Interviewer: The target is a HEPN domain-containing protein from Gammaproteobacteria: MAIKIPFTNREMKNAWDQNLRAVLQVKEQDRTNAHRLLLFYAVECGLKALIMKVKRQSRTDGLDSDILTHDINKLLKELHAQGDLVLRRTQMVPIKKNNRKSKDTRTVEPKDFNQMWRYGGQSTGGLSDKEIEAKLLKIVEWIKFELKKT

The starting design is an 81-residue minibinder: GESIEELLEKYFKNNPDLKNYLNRFVKAIEEGDKDFLERYGFEDLKYIAEEYKDFLDKETFEALKKVLKELQEEIKKFLSQ

Modelled complex:
């Protein structure tokens, strides 16, 4: 049985700020997929903090279980974000199947970019790791703007 | 009717990331980049309409579906040779 830890809106904002600062203190050309993983978490936490603010929820266990996932596009949809912020799927290098000549294609959905980067994967598909990073940074700027509206 | 490039310019000015992404496929067809089209021409385009349907206005989404259909037809034609 999995028990989900509830977190406060303040804790989400702290995670957003702390992860984002860790990334931004590194020059863009020096960033690695480890920094991109932290950026992914910053965006996730920032979007969750925004959702909690809009819904006037002080705790994550007051939100739908669907919002307690890593699906950034779902969080963006909940907040009615503009289409140019949508994350697109990418590909990792295909890998050889056991007992076959063919290779497994590896399509990575945006909700799994954290898994890709956590385990040493990289994007070789229609979007590079740097392009995904740039898109996540656009979402960061949107989150900053939306948080100021109050 | 309107070319893919004309549709992209007309309907996607407010979605430059998506416009630029779709233009990569247009360019790949023009340049005969078989490796790019074989790798990405079906898998990456397959889900774009689903990914964007809740984020685009109706006019832009209909244009998107038309562009995707035409791109996929052109890619199939190119790769079937």
């Amino acid at each position: 049985m999995a028990i989900k830890i509830p977190f406060t809106n303040r804790e989400m904002k702290n995670a957003w700020d702390q992860n984002l600062r860790a990334v931004l203190q590194v020059k863009e050309q020096d960033r690695t997929n480890a920094h991109r993983l932290l950026l992914f978490y910053a965006v996730e936490c920032g979007l969750k903090a925004l959702i909690m603010k809009v819904k006037r929820q002080s705790r994550t266990d007051g939100l739908d279980s669907d919002i307690l996932t890593h699906d950034i596009n779902k969080l963006l949809k909940e907040l009615h974000a503009q289409g140019d912020l949508v994350l697109r799927r990418t590909q990792m290098v295909p890998i050889k199947k056991n007992n076959r000549k063919s290779k497994d294609t590896r399509t990575v959905e945006p909700k799994d970019f954290n898994q890709m980067w956590r385990y040493g994967g990289q994007s070789t598909g229609g979007l590079s790791d740097k392009e995904i990073e740039a898109k996540l940074l656009k979402i960061v700027e949107w989150i900053k703007f939306e948080l100021k509206k109050t | 009717g309107e070319s893919i490039e004309e549709l992209l310019e007309k309907y996607f000015k407010n979605n430059p990331d998506l416009k630029n992404y779709l233009n990569r496929f247009v360019k790949a067809i023009e340049e005969g980049d078989k490796d790019f089209l074989e790798r990405y021409g079906f898998e990456d385009l397959k889900y774009i309409a689903e990914e964007y349907k809740d984020f685009l206005d109706k006019e832009t989404f209909e244009a998107l579906k038309k562009v995707l259909k035409e791109l996929q037809e052109e890619i199939k034609k190119f790769l079937s040779q």

How does it sit?

Designer: Every structure and outcome here is a model's prediction, not a laboratory measurement. The binder mainly uses helices 2 and 4. On helix 2, D17 forms salt bridges with target K135 and K138, and R24 with target E131. On helix 4, Y47 and E51 meet target R89, while Y52 rests on target V86 and R88, all in one loop. The binder's own loops put Y40 against target G125, and F55 against target L76, K77, G83 and V86.

Interviewer: What does R24N/Y47L do to the strength of the complex?

Designer: It is predicted to weaken it. R24 had both its salt bridge and a hydrogen bond to the backbone of target G126, and the short, neutral asparagine keeps neither. L47 still lies against target R89, so position 24 is the likelier cause, though neither swap is tested alone.

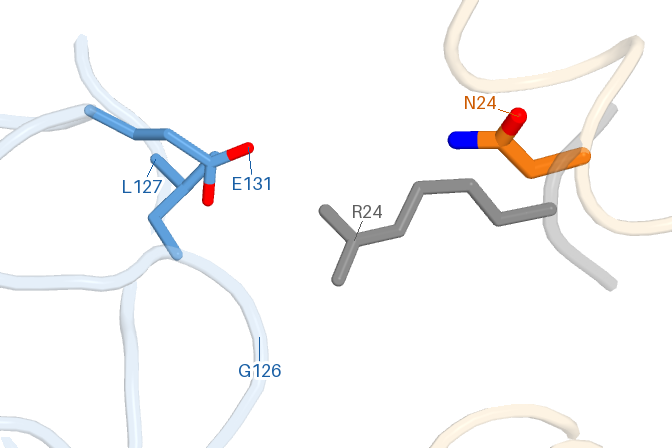
R24N near target G126, L127 and E131, with the old side chain gray, the new one orange and target residues blue. In every panel, a dashed line is a polar contact in that particular model; some don't hold up in repeat predictions, and the text doesn't count them.

Interviewer: Is binding worse or better with N15Y/D17Y/F55Y?

Designer: Far worse, by prediction, with no reliable placement of the binder. Loop residue N15 only grazed the target, but tyrosine at 17 removes a charge that paired with two target lysines, and at 55 it adds a hydroxyl to a largely nonpolar contact. Either could be costly.

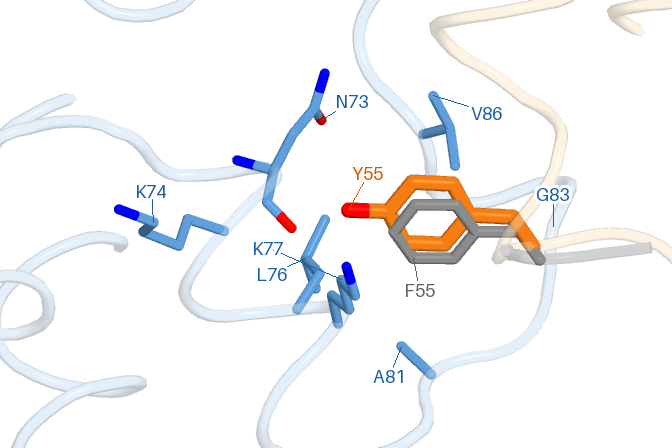
F55Y laid onto the earlier design's pose, near target L76, K77, G83 and V86.

Interviewer: Good or bad for binding: Y47G/E51D?

Designer: Good, the prediction says, and this mutant becomes the parent sequence. Tyrosine's packing against target R89 gives way to a hydrogen bond from the G47 backbone. D51 keeps glutamate's salt bridge and hydrogen bond to that arginine, and binder E43 now reaches target Q91 and T105. Smaller side chains may let helix 4 settle closer.

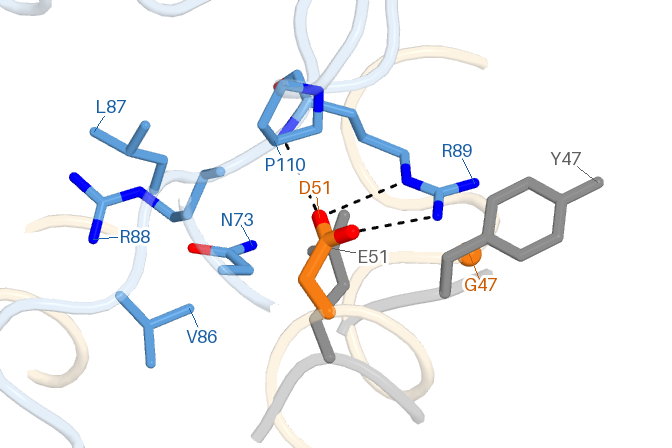
Y47G/E51D beside target R88, R89 and P110.

Interviewer: What does Y21Q/Y40R/F55W do to the complex?

Designer: It weakens it greatly in the model, leaving the binding position uncertain. Y21, on helix 2, lay against target R88 and L127, and Y40 against target G125 and G126. Both rings go while the one at 55 grows, so lost packing and crowding are each plausible.

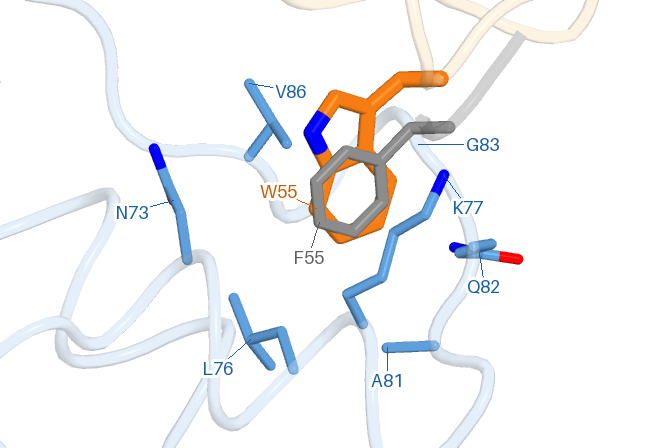
F55W among target N73, L76, K77 and V86.

Interviewer: Is binding worse or better with R24K/E43P/L71I?

Designer: Better, as computed, so all three join the parent sequence. K24 keeps arginine's links to target G126 and E131. P43 gives up glutamate's hydrogen bond and only brushes target Q91, while position 71, on helix 5, stays off the interface. Binder I48 gains contact with target R88, but D44 loses target G125 and G126. Proline may steady the start of helix 4, though the contacts don't explain the gain.

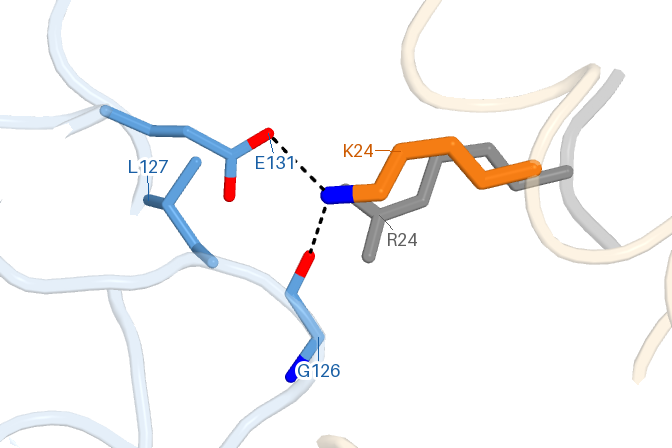
R24K near target G126, L127 and E131.

Interviewer: Good or bad for binding: N15K/L18Q/F42Y?

Designer: Very bad, according to the model. K15 has no lasting contact, and loop position 42 skims target Q91 with either ring. Q18, on helix 2, gains a hydrogen bond to the backbone of target G83, but P16's packing and D17's hydrogen bond with target D84 disappear. Losing the leucine may unsettle that helix.

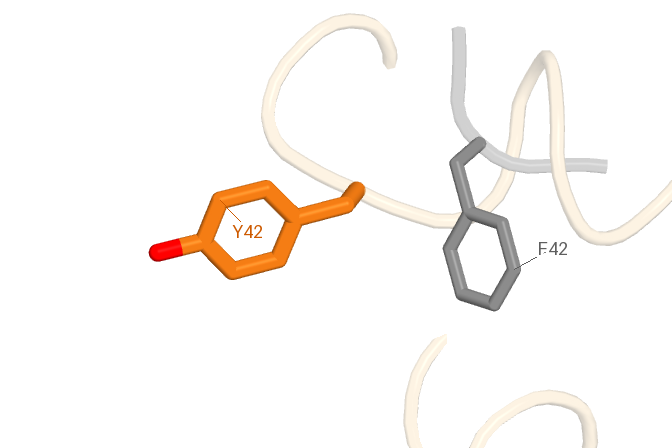
F42Y, with no target residue near enough to draw.

Interviewer: What does G47Y/D51E/Q72M do to the strength of the complex?

Designer: The predicted complex is much weaker. Y47 trades the backbone hydrogen bond to target R89 for packing, and E51 retains only the salt bridge, losing its hydrogen bond and its fit against target R88 and R89. Position 72, on helix 5, has no stable contact either way. This supports keeping 47 and 51 small.

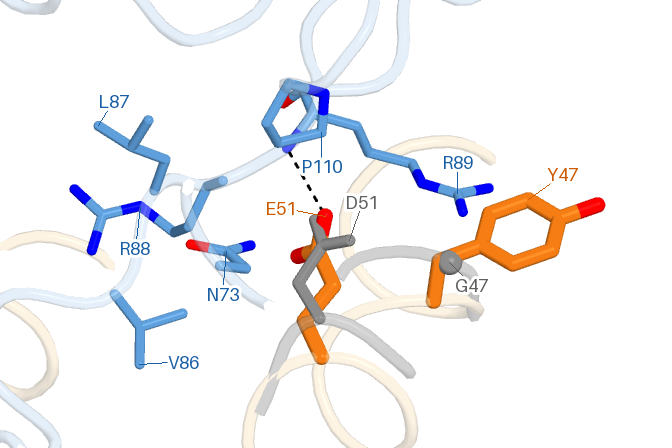
G47Y/D51E beside target R88, R89 and P110.

Interviewer: Is binding worse or better with L18K/K24R/Y40H?

Designer: Far worse in the prediction, which finds no dependable arrangement. Arginine at 24 made the same contacts as lysine earlier, so I suspect the charge replacing leucine at 18, or the loss of Y40's packing against target T124 and G126.

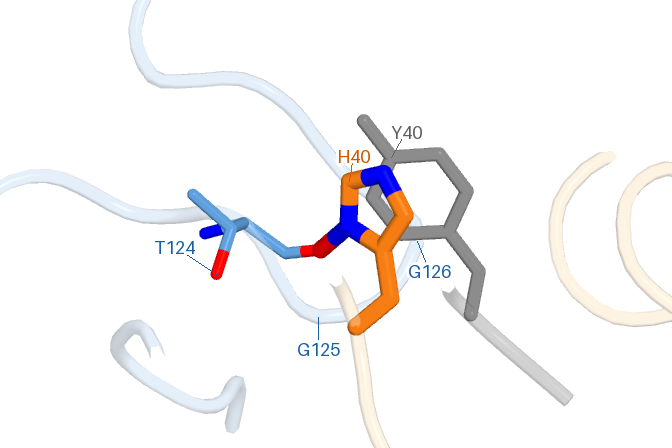
Y40H near target T124, G125 and G126.

Interviewer: Good or bad for binding: D17E/F55E?

Designer: Very bad, as modelled, and the binder cannot be placed with confidence. E17 keeps its charge on a longer side chain. E55 puts a carboxylate where a ring covered target L76 and V86, probably the greater cost, since a charge is hard to bury against nonpolar groups.

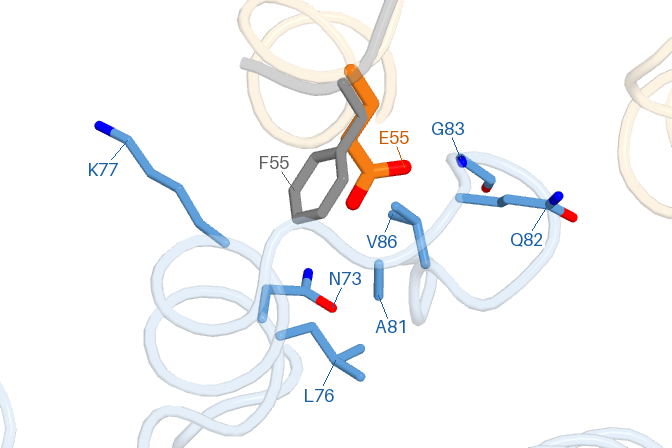
F55E laid onto the earlier design's pose, near target L76, K77 and V86.

Interviewer: What does D17E/D44E/D54N do to the complex?

Designer: It is expected to weaken it sharply. E17 keeps the parent's salt bridges to target R88 and K135 but loses the backbone hydrogen bond to target D84. E44, on helix 4, leaves target R89 for Q91, G125 and G126. Loop residue N54 still touches target K77, without aspartate's salt bridge. The blame can't be divided among these swaps.

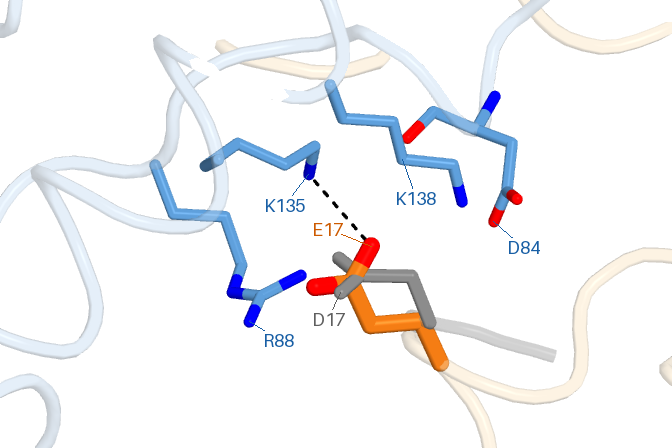
D17E among target D84, R88, K135 and K138.

Interviewer: Is binding worse or better with D44E/G47F?

Designer: Predicted binding is far worse. E44 exchanges the salt bridge with target R89 for a hydrogen bond to target G126. F47 leans on that arginine, but the hydrogen bonds to it from 47 and 51 vanish, and both I48 and D51 leave target R88. The ring may prop helix 4 away.

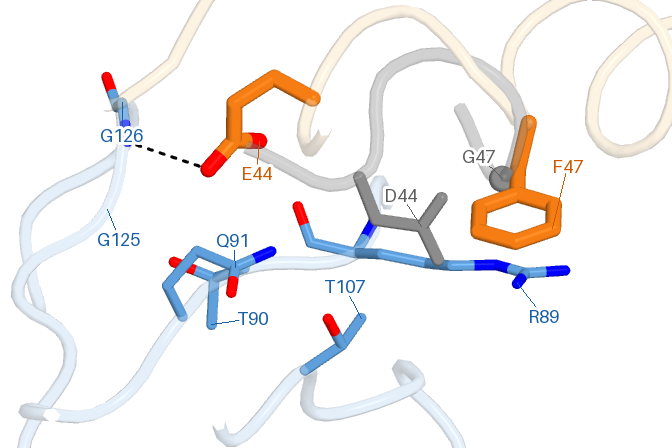
D44E/G47F near target R89, Q91 and G126.

Interviewer: Good or bad for binding: Y40E/F42W/D44E?

Designer: Good, by prediction, and this becomes the parent sequence. E40 gives up tyrosine's packing, but W42 now covers target Q91, G125 and G126, where phenylalanine hardly reached. E44 leaves target R89 to nestle against T90, Q91 and G125, hydrogen bonding to the target backbone at Q91 and G126. D44E also appeared in two poor mutants, so its value probably depends on the accompanying swaps.

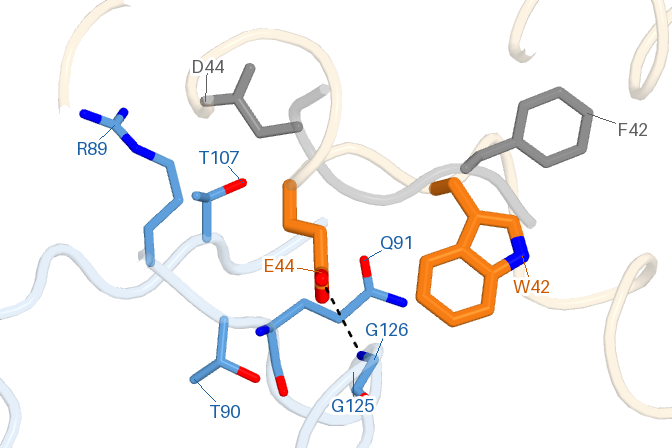
F42W/D44E beside target T90, Q91, G125 and G126.

Interviewer: What does L18W/E44Q do to the strength of the complex?

Designer: It weakens the modelled complex greatly. W18 is as marginal at the interface as leucine was. Q44 loses all of glutamate's contacts and merely grazes target T107, while D17 and K24 each lose a hydrogen bond. A carboxylate may suit those target backbone groups better than an amide, though tryptophan could also disturb helix 2.

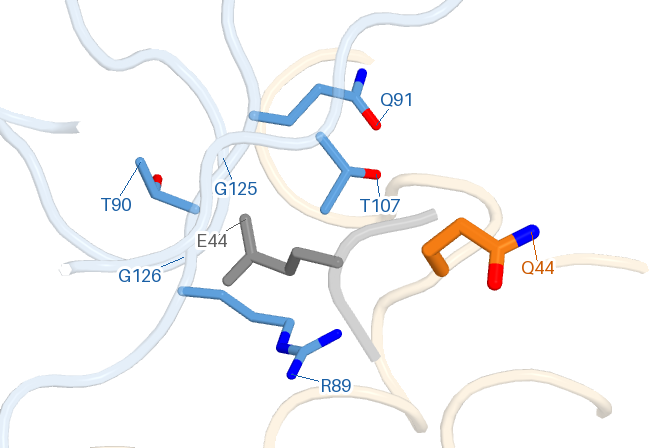
E44Q near target Q91, T107 and G126.

Interviewer: Is binding worse or better with D51E/T60K/K66E?

Designer: Far worse, as computed, with no trustworthy pose. T60 and K66 sat on helix 5, off the interface, whereas D51 fitted against target R88, R89 and P110. Glutamate's extra length may spoil that fit, although the other swaps could affect the fold.

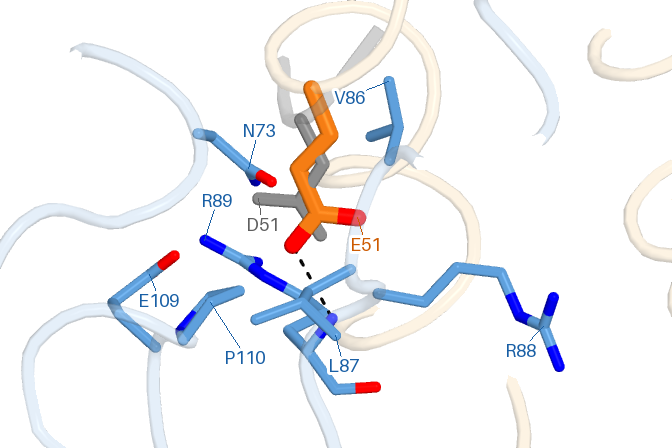
D51E beside target R88, R89 and P110.

Interviewer: Good or bad for binding: P16H/D17A/E50M?

Designer: Very bad, the model says. H16, on helix 2, loses proline's contact with target D84. A17 loses the hydrogen bond to that residue and the salt bridges to target R88 and K135. Position 50, on helix 4, only skims target R89 either way, which points to the helix 2 swaps.

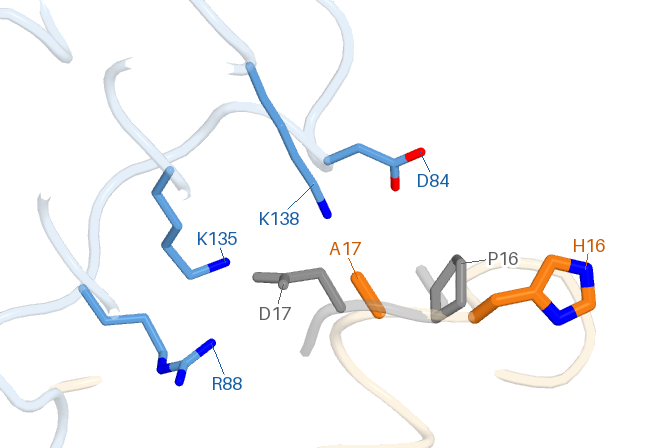
P16H/D17A near target D84, R88 and K135.

Interviewer: What does D17E/P43K do to the complex?

Designer: It weakens it, by prediction. E17 again holds the salt bridges but drops the hydrogen bond to target D84. K43 loses the packing that proline makes in the parent against target Q91 and T105, and W42 comes off target G125 and G126. Proline may help position the tryptophan.

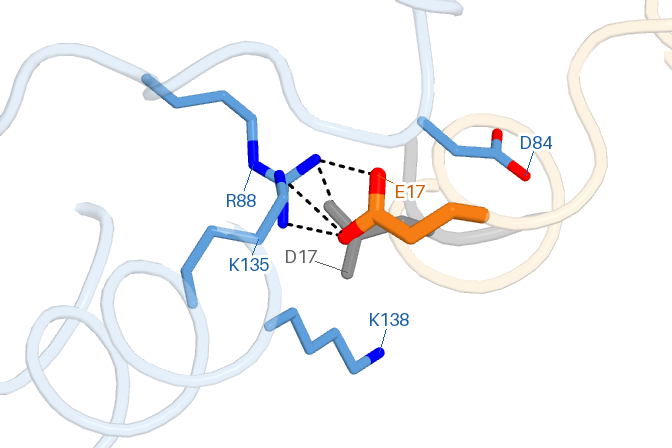
D17E beside target D84, R88, K135 and K138.

Interviewer: Is binding worse or better with E40D/G47W?

Designer: It is expected to be far worse. D40 loses only glancing contacts with target P94 and T105. W47 replaces the backbone hydrogen bond to target R89 with packing, while E44 loses target T90 and D51 loses target R88. Bulk at 47 again seems the likelier problem.

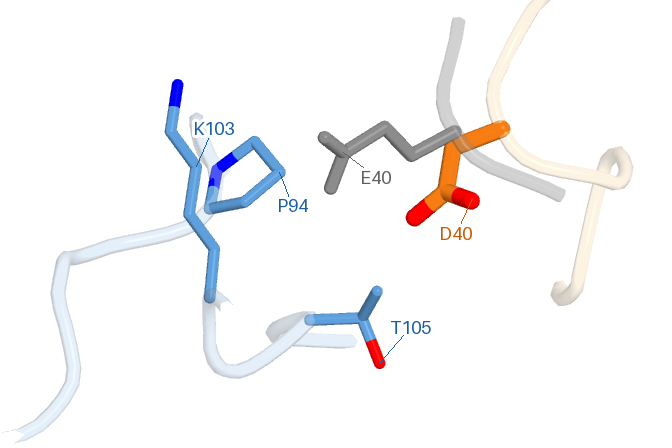
E40D near target P94, K103 and T105.

Interviewer: Which design comes out best overall?

Designer: The one carrying R24K/Y40E/F42W/E43P/D44E/Y47G/E51D/L71I. It is predicted to bind far better than the start, with a confidently modelled interface: GESIEELLEKYFKNNPDLKNYLNKFVKAIEEGDKDFLEREGWPELKGIAEDYKDFLDKETFEALKKVLKEIQEEIKKFLSQ

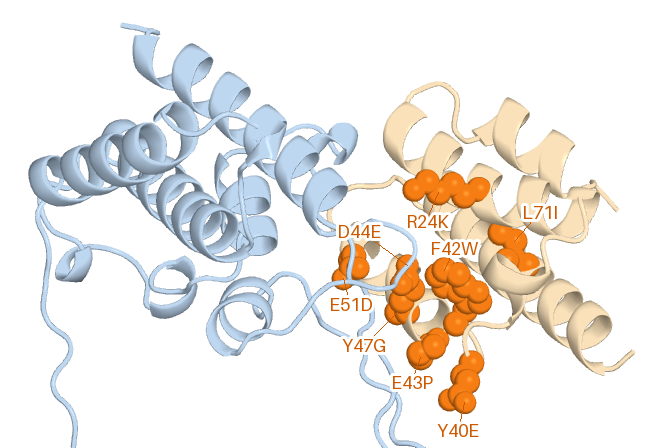
The final complex, with the target pale blue, the binder pale orange and side chains that differ from the start as orange spheres.

Interviewer: What does this target want from a binder?

Designer: The predictions favor a close fit to its loops, at R88 to Q91 and T124 to G126, with hydrogen bonds to their exposed backbone. On the binder, that means glycine at 47 and a short acid at 51 facing target R89, with I48 and Y52 against target R88. Tryptophan, proline and glutamate at 42 to 44 gather around target Q91.

On the flanks, they favor P16 and D17 beside target D84, a ring at 21, a positive charge at 24 for target E131, an acid at 54 for target K77, and phenylalanine at 55 for the patch around target L76 and V86. They disfavor bulk at 47, longer acids at 17 or 51, an amide at 44, and replacing L18 or F55. Because the swaps came in groups, each of these preferences is an inference.